Designing a nanobody against a Nif11 domain-containing protein

Target sequence: MQPTPMTQTDAAVFGRLIKPDHSDFSPTAAREILSLQFDDDDKARMHQLSLKAQEGTLTPDEQAEIESYRRAGYMLGVLWSKARLSLSRAGLGAANGHHT

Starting nanobody: QVQLQESGGGLVQAGGSLRLSCAASGTTVSDNPMGWYRQAPGKQREWVAGINLLGNTDYADFVKGRFTISRDNAKNTVFLQMNSLKPEDTAVYYCNRDWVGGLLPLLPWGKGTQVTVSS

Predicted complex (target, then binder):
């Protein structure tokens, strides 16, 4: 069974849970969330999978693996967005070290 | 068949502005995270900005408040507003599906759109 792609309904439910347009993370929590990152093995794997996707050579298992990374990455991105907003509203500025 | 068409590049003086467009077909920009990337001569392609399904945005450090990603779902188009351009922003700019911090561009790269910033 392959995981289903993240849908607009899934995104809406997650958005209602996280509320990324509210600036109510404490500065300590926001900084910890901004420090979350995929490790080097996952980054290398995602790079590998992205090349296969671009070439059209993904297997069904690899497509499921991509959907797992997409879902995790989406969740992380929403959390980062709220964390950056929370620090900005507290007058502490945005921390921008979460991507290449 | 999914296709992305980049446009809006050109020659601009340092300090100027450009707005890039990425028109999508065969995929919907409202249902997929989208990202902008760039590649300068002799350098590796690098992620610039991303927008997720809810419209949350993220940016690479080197654009620091100068660039804004947005989308128009009715036109199935993603934009990159680039202000305060510097010569080091000179590159071919590409869009792609999937943003995951620049880690997972899933579509074949298009031709891109050339941005040249003169001093």
């Amino acid at each position: 069974m392959q995981p289903t792609p993240m849908t607009q309904t899934d995104a809406a439910v997650f958005g209602r849970l996280i509320k990324p347009d509210h600036s109510d993370f404490s500065p300590t929590a926001a900084r910890e969330i901004l420090s979350l990152q995929f490790d080097d093995d996952d980054k290398a794997r995602m790079h590998q999978l992205s090349l296969k996707a671009q070439e059209g050579t993904l297997t069904p298992d690899e497509q499921a693996e991509i959907e797992s990374y997409r879902r995790a990455g989406y969740m992380l991105g929403v959390l980062w967005s709220k964390a950056r907003l929370s620090l900005s509203r507290a007058g502490l500025g945005a921390a921008n070290g979460h991507h290449t | 068949q999914v296709q992305l068409q980049e446009s809006g590049g050109g020659l601009v003086q340092a300090g100027g502005s450009l707005r890039l467009s990425c028109a999508a077909s065969g995929t919907t920009v409202s249902d997929n995270p989208m990202g902008w990337y760039r590649q300068a001569p002799g350098k590796q392609r690098e992620w610039v900005a991303g927008i997720n399904l809810l419209g949350n945005t993220d940016y690479a450090d080197f654009v620091k408040g100068r660039f804004t990603i947005s989308r128009d779902n009715a036109k199935n188009t993603v934009f990159l507003q680039m202000n305060s351009l510097k010569p080091e922003d000179t590159a071919v700019y590409y869009c792609n599906r999937d943003w995951v911090g620049g880690l997972l561009p899933l579509l074949p790269w298009g031709k891109g759109t050339q941005v040249t910033v003169s001093s």

The site was mostly helical. The nanobody's CDR1 met target Q8, CDR2 lay against target M6, A11, P20, Y74 and R84, and CDR3 ran along target F38, K43, M46, S50, A53, Q54, I66 and R70. Numbering is sequential along each chain, with no antibody scheme.

Nothing here was measured: the structures were predicted, and every binding outcome was inferred from them. Each trial was compared with the parent, meaning the best design so far. Replacements always refer to the nanobody.

Trial 1. Replacing G with Q at position 101, in CDR3, was predicted to weaken binding sharply. The glycine had no consistent contact with the target, yet the variant could not be placed reliably. The loop may have needed glycine's small size or backbone freedom.

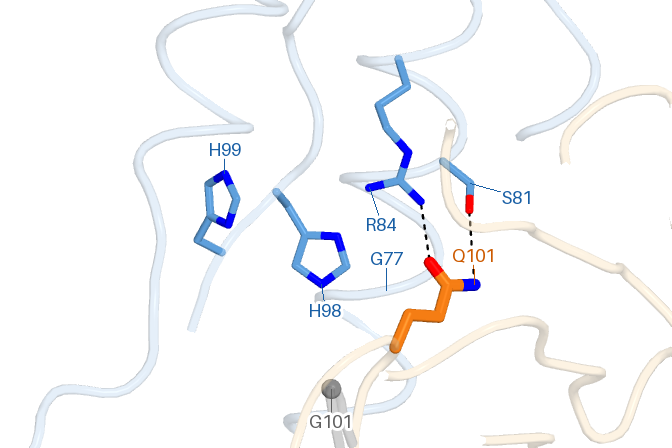
G to Q at position 101 near target S81, R84 and H98, with the old side chain gray, the new one orange and target residues blue. The close-ups each come from a single predicted structure, whose polar contacts are dashed; the text goes by what most predictions agree on, which may be fewer bonds.

Trial 2. With D to N at position 98, predicted binding was much weaker. The CDR3 aspartate had formed a salt bridge with target R70, and the variant had no dependable pose. Asparagine is similar in size but neutral, so the missing charge was a plausible cause.

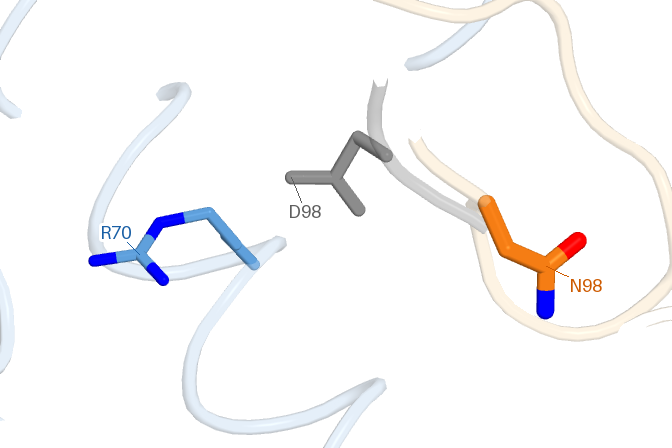
D to N at position 98, beside target R70.

Trial 3. S to P at position 30, together with D to Y at position 98, gave far weaker predicted binding and an uncertain pose. Nanobody S30, in CDR1, had made a backbone hydrogen bond to target Q8, which proline's ring could have disturbed. Tyrosine could not keep the salt bridge to target R70. Either replacement might have been responsible.

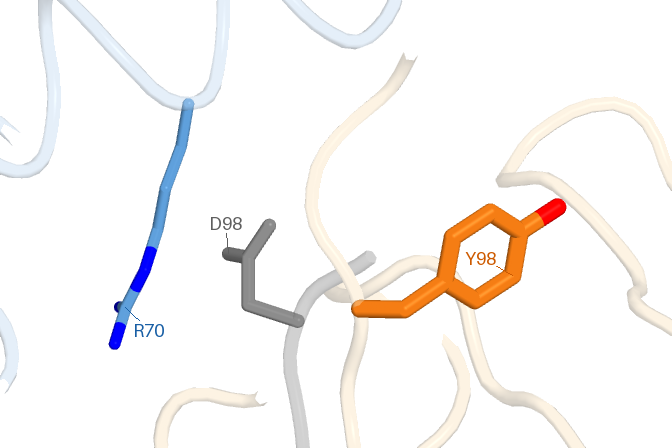
D to Y at position 98, with target R70.

Trial 4. P to S at position 108 was predicted to weaken binding greatly. This proline, at the end of CDR3, had rested against target Q54. With serine no clear pose emerged, perhaps because the ring had helped hold the loop in shape.

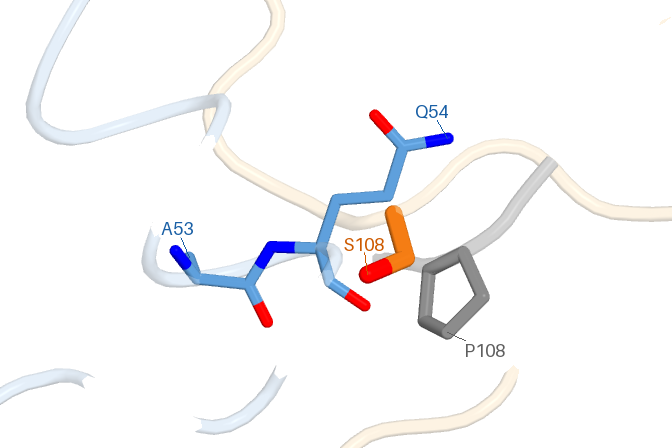
P to S at position 108, near target A53 and Q54.

Trial 5. Combining L to I at position 54 with L to F at position 103 left predicted binding much weaker. The first leucine, in CDR2, had touched target A11, and the second, in CDR3, target K43 and M46. Both replacements stayed hydrophobic but changed shape. The complex could not be modelled confidently, and their effects could not be separated.

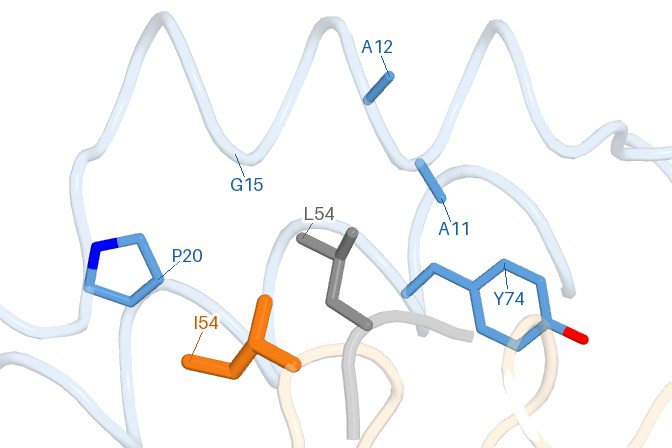
L to I at position 54, among target A11, G15 and Y74.

Trial 6. Predicted binding was far weaker after P to F at position 108. The proline's contact with target Q54 gave way to an unresolved pose. Since both a small polar residue and a large aromatic one fared badly, proline's backbone constraint seemed the likelier requirement.

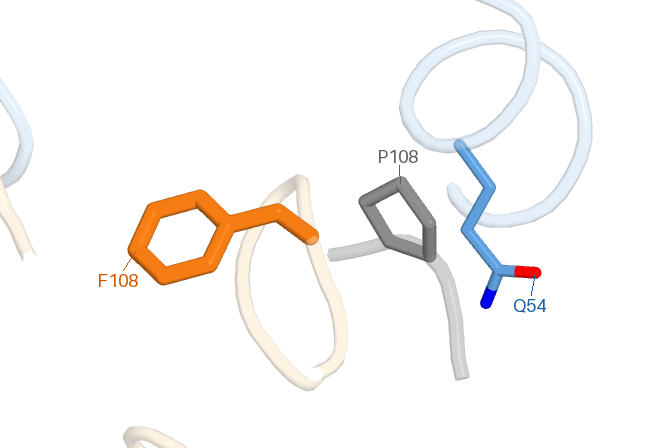
P to F at position 108, beside target Q54.

Trial 7. D to E at position 98 and L to H at position 104 were together predicted to weaken binding severely, leaving no reliable pose. Glutamate kept the charge that had paired with target R70 but on a longer side chain. Histidine put a polar ring where a CDR3 leucine had met target M46 and S50. Neither was tested alone.

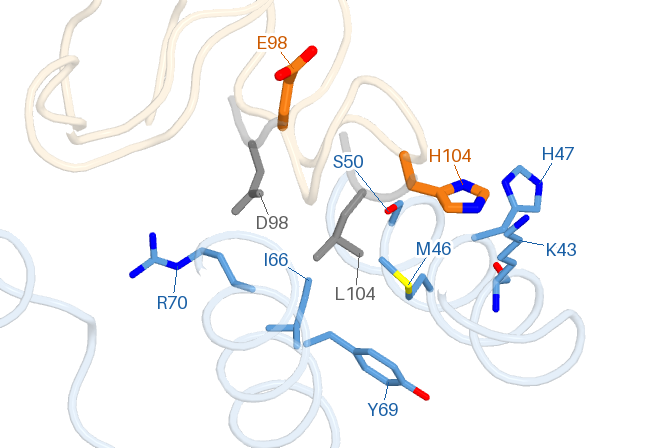
L to H at position 104 and D to E at position 98, with target M46, S50, I66 and R70.

Trial 8. D to F at position 31, paired with L to W at position 104, made predicted binding much weaker. The CDR1 aspartate had only grazed target Q8, while the leucine had sat against target M46 and S50. Tryptophan may have been too bulky, but without a trustworthy pose the phenylalanine could not be excluded.

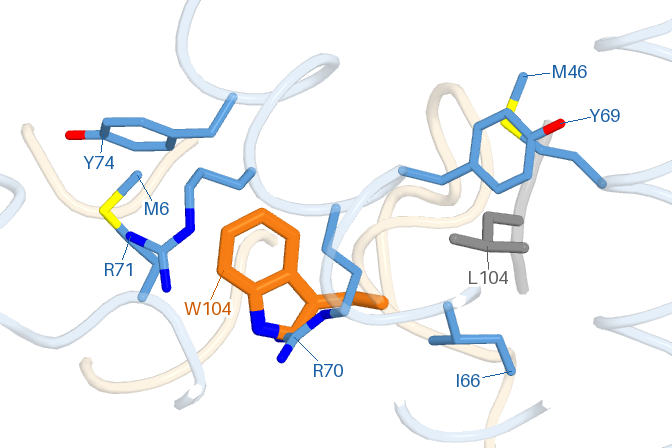
L to W at position 104, overlaid on the earlier design's pose, near target M46, I66, Y69 and R70.

Trial 9. For N to D at position 32, in CDR1, predicted binding was far weaker. The asparagine had brushed target R70, so an acid might have seemed a natural partner, but the variant found no convincing pose. That faint contact did not explain the result.

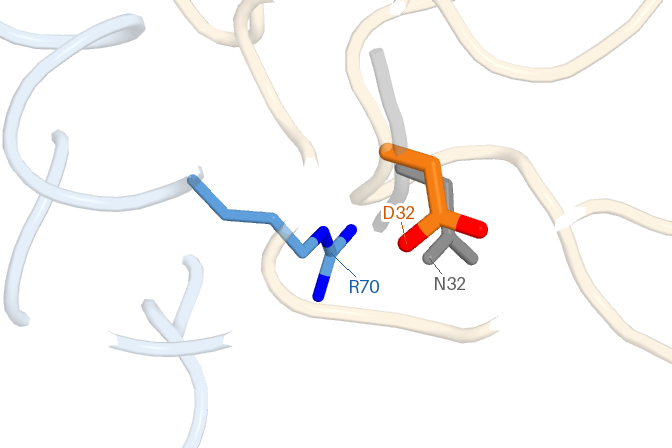
N to D at position 32, overlaid on the earlier design's pose, with target R70.

Trial 10. L to E at position 106, in CDR3, was predicted to strengthen binding. The glutamate kept the leucine's packing against target A53 and I66, and added a salt bridge to target R70 and a backbone-to-backbone hydrogen bond with target Q54. Its methylene groups apparently supplied the nonpolar contact while its tip reached the arginine. Elsewhere, nanobody L53 gained a backbone hydrogen bond to target Y74, nanobody W99 met target M6, and nanobody P108 left target Q54. This variant became the parent.

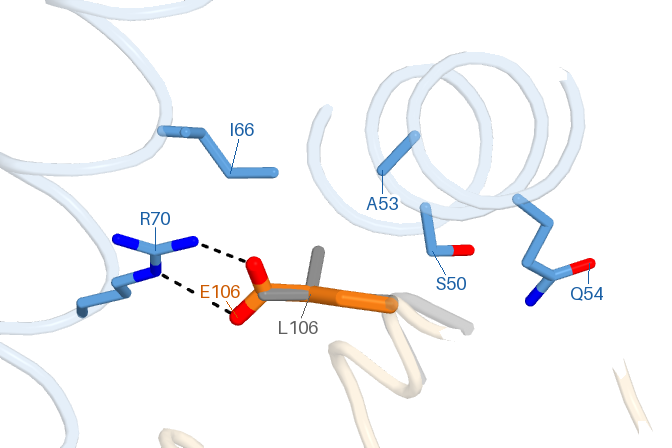
L to E at position 106, with target A53, Q54, I66 and R70.

Trial 11. L to A at position 54 left predicted binding essentially unchanged. In the parent, the leucine had lain against target A11 and V78, whereas alanine only skimmed target Y74. That hydrophobic packing seemed to contribute little. The parent, carrying E106, was kept.

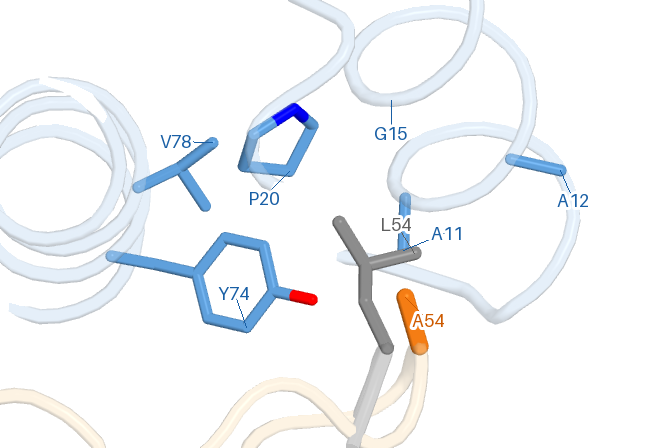
L to A at position 54, near target A11, Y74 and V78.

Trial 12. Changing L to I at position 104 was predicted to weaken binding drastically. The leucine had nestled among target M46, S50 and I66, but its isomer gave no dependable pose. Isoleucine branches closer to the backbone, so the result suggested that shape mattered as well as hydrophobicity.

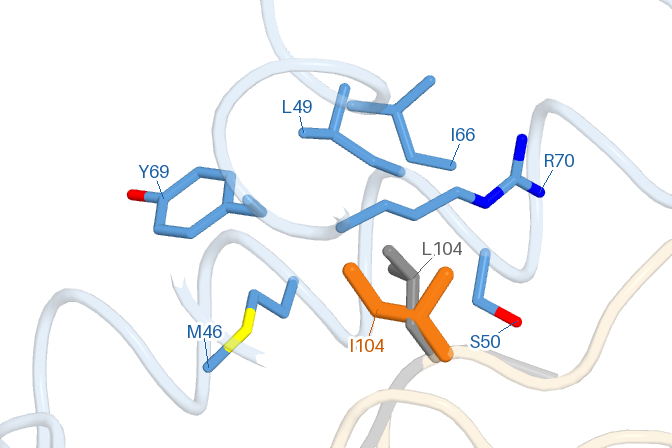
L to I at position 104, among target M46, S50 and I66.

Trial 13. With L to W at position 53, in CDR2, predicted binding became much weaker. The leucine had contacted target A11 and Y74, with a backbone hydrogen bond to the latter. The variant could not be positioned with confidence, possibly because the indole ring was too large for that space.

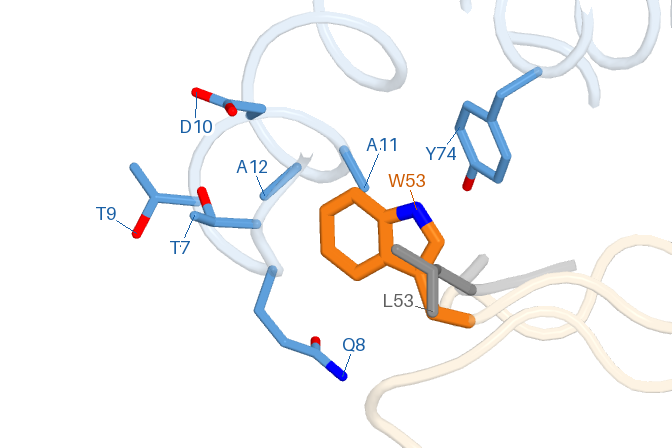
L to W at position 53, overlaid on the earlier design's pose, near target Q8, A11 and Y74.

Trial 14. L to G at position 104 also gave far weaker predicted binding. Glycine retained none of the leucine's contacts with target M46, S50 and I66, and the pose shifted. Nanobody W99 left target M6 for target M46, I66 and Y69, while nanobody P33 lost its packing against target Y74 and nanobody L53 its hydrogen bond there. The leucine had probably helped anchor CDR3.

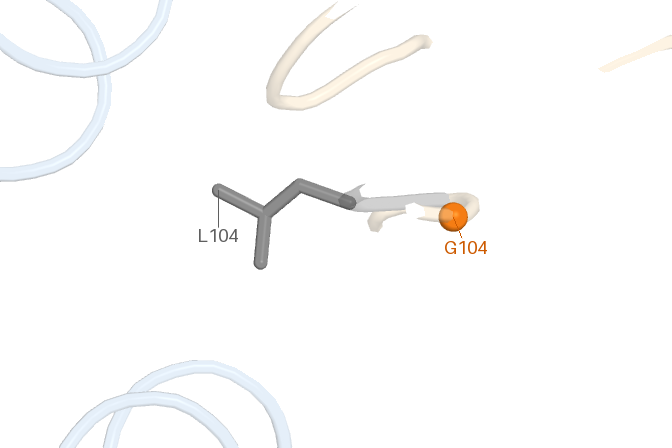
L to G at position 104, with the old binder overlaid on the new pose and no target residue close enough to draw.

Trial 15. Predicted binding was stronger with D to E at position 31 plus L to Q at position 54. At 31, the parent's hydrogen bond to target Q8 became a packing contact. At 54, leucine's packing against target A11 and V78 gave way to hydrogen bonds with target Y74 and the backbone of target A11, plus packing against target G15 and Y74. Nanobody L53 and D58 gained packing with target Q8 and R84, respectively, while nanobody S30 lost its hydrogen bond to target Q8. Glutamine's amide seemed well suited to these polar partners, though neither replacement could be credited alone. Both joined E106 in the new parent.

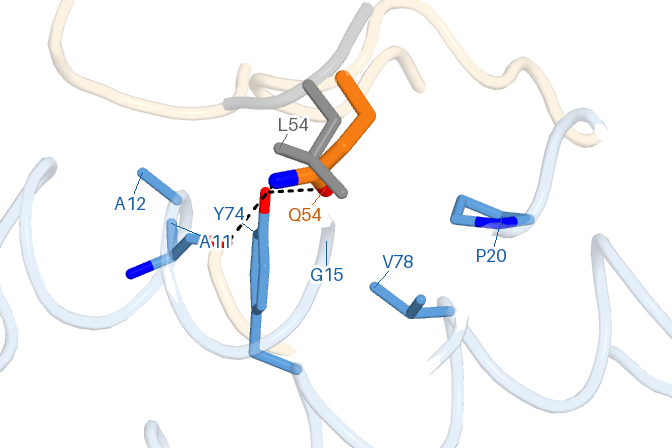
L to Q at position 54, with target A11, G15, Y74 and V78.

Trial 16. L to Y at position 53 and W to Y at position 99 were jointly predicted to weaken binding heavily. The leucine had fitted against target Q8, A11 and Y74, and the CDR3 tryptophan had spanned target M6, R70 and Y74. No reliable pose remained. Crowding at 53, as suspected for tryptophan, or the smaller ring at 99 could have been the cause.

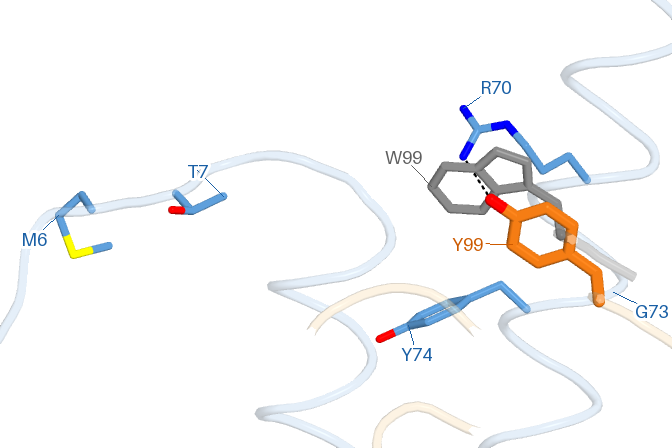
W to Y at position 99, near target M6, R70 and Y74.

The best design came from trial 15 and carried D to E at position 31, L to Q at position 54 and L to E at position 106. Its interface was modelled confidently, and its predicted binding was far stronger than that of the starting nanobody.

Final nanobody: QVQLQESGGGLVQAGGSLRLSCAASGTTVSENPMGWYRQAPGKQREWVAGINLQGNTDYADFVKGRFTISRDNAKNTVFLQMNSLKPEDTAVYYCNRDWVGGLLPELPWGKGTQVTVSS

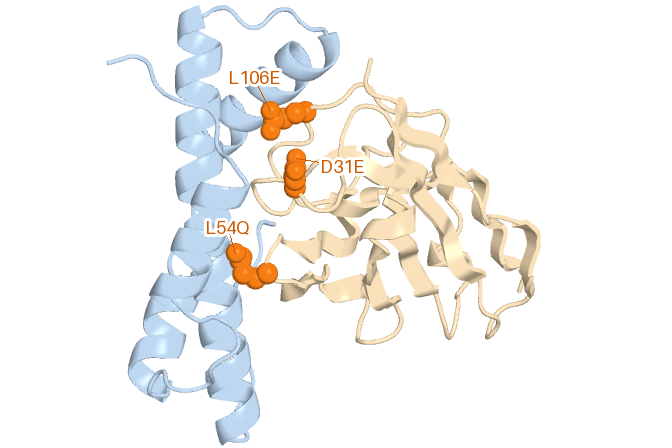
The final complex, with the target pale blue, the nanobody pale orange and side chains that differ from the start as orange spheres.

The predictions favored a binder that combined close hydrophobic fit with well-placed polar groups. In CDR3, that meant leucine at 104 against target M46, S50 and I66, and glutamate at 106 reaching target R70. Target Y74 gathered nanobody P33, N52, L53, Q54 and W99, with leucine preferred at 53 and a hydrogen-bonding glutamine at 54 favored alongside E31. Nanobody D58 supplied a salt bridge to target R84, though it was never varied.

The predictions argued against aromatic bulk at 53, reshaping or removing the side chain at 104, and replacing G101 or P108, which probably shaped the loop. Neutralizing D98 was also disfavored in the starting nanobody, although that residue was not among the final contacts. Acidic side chains near target R70 needed the right placement: one was predicted to strengthen binding at 106, and another to weaken it sharply at 32.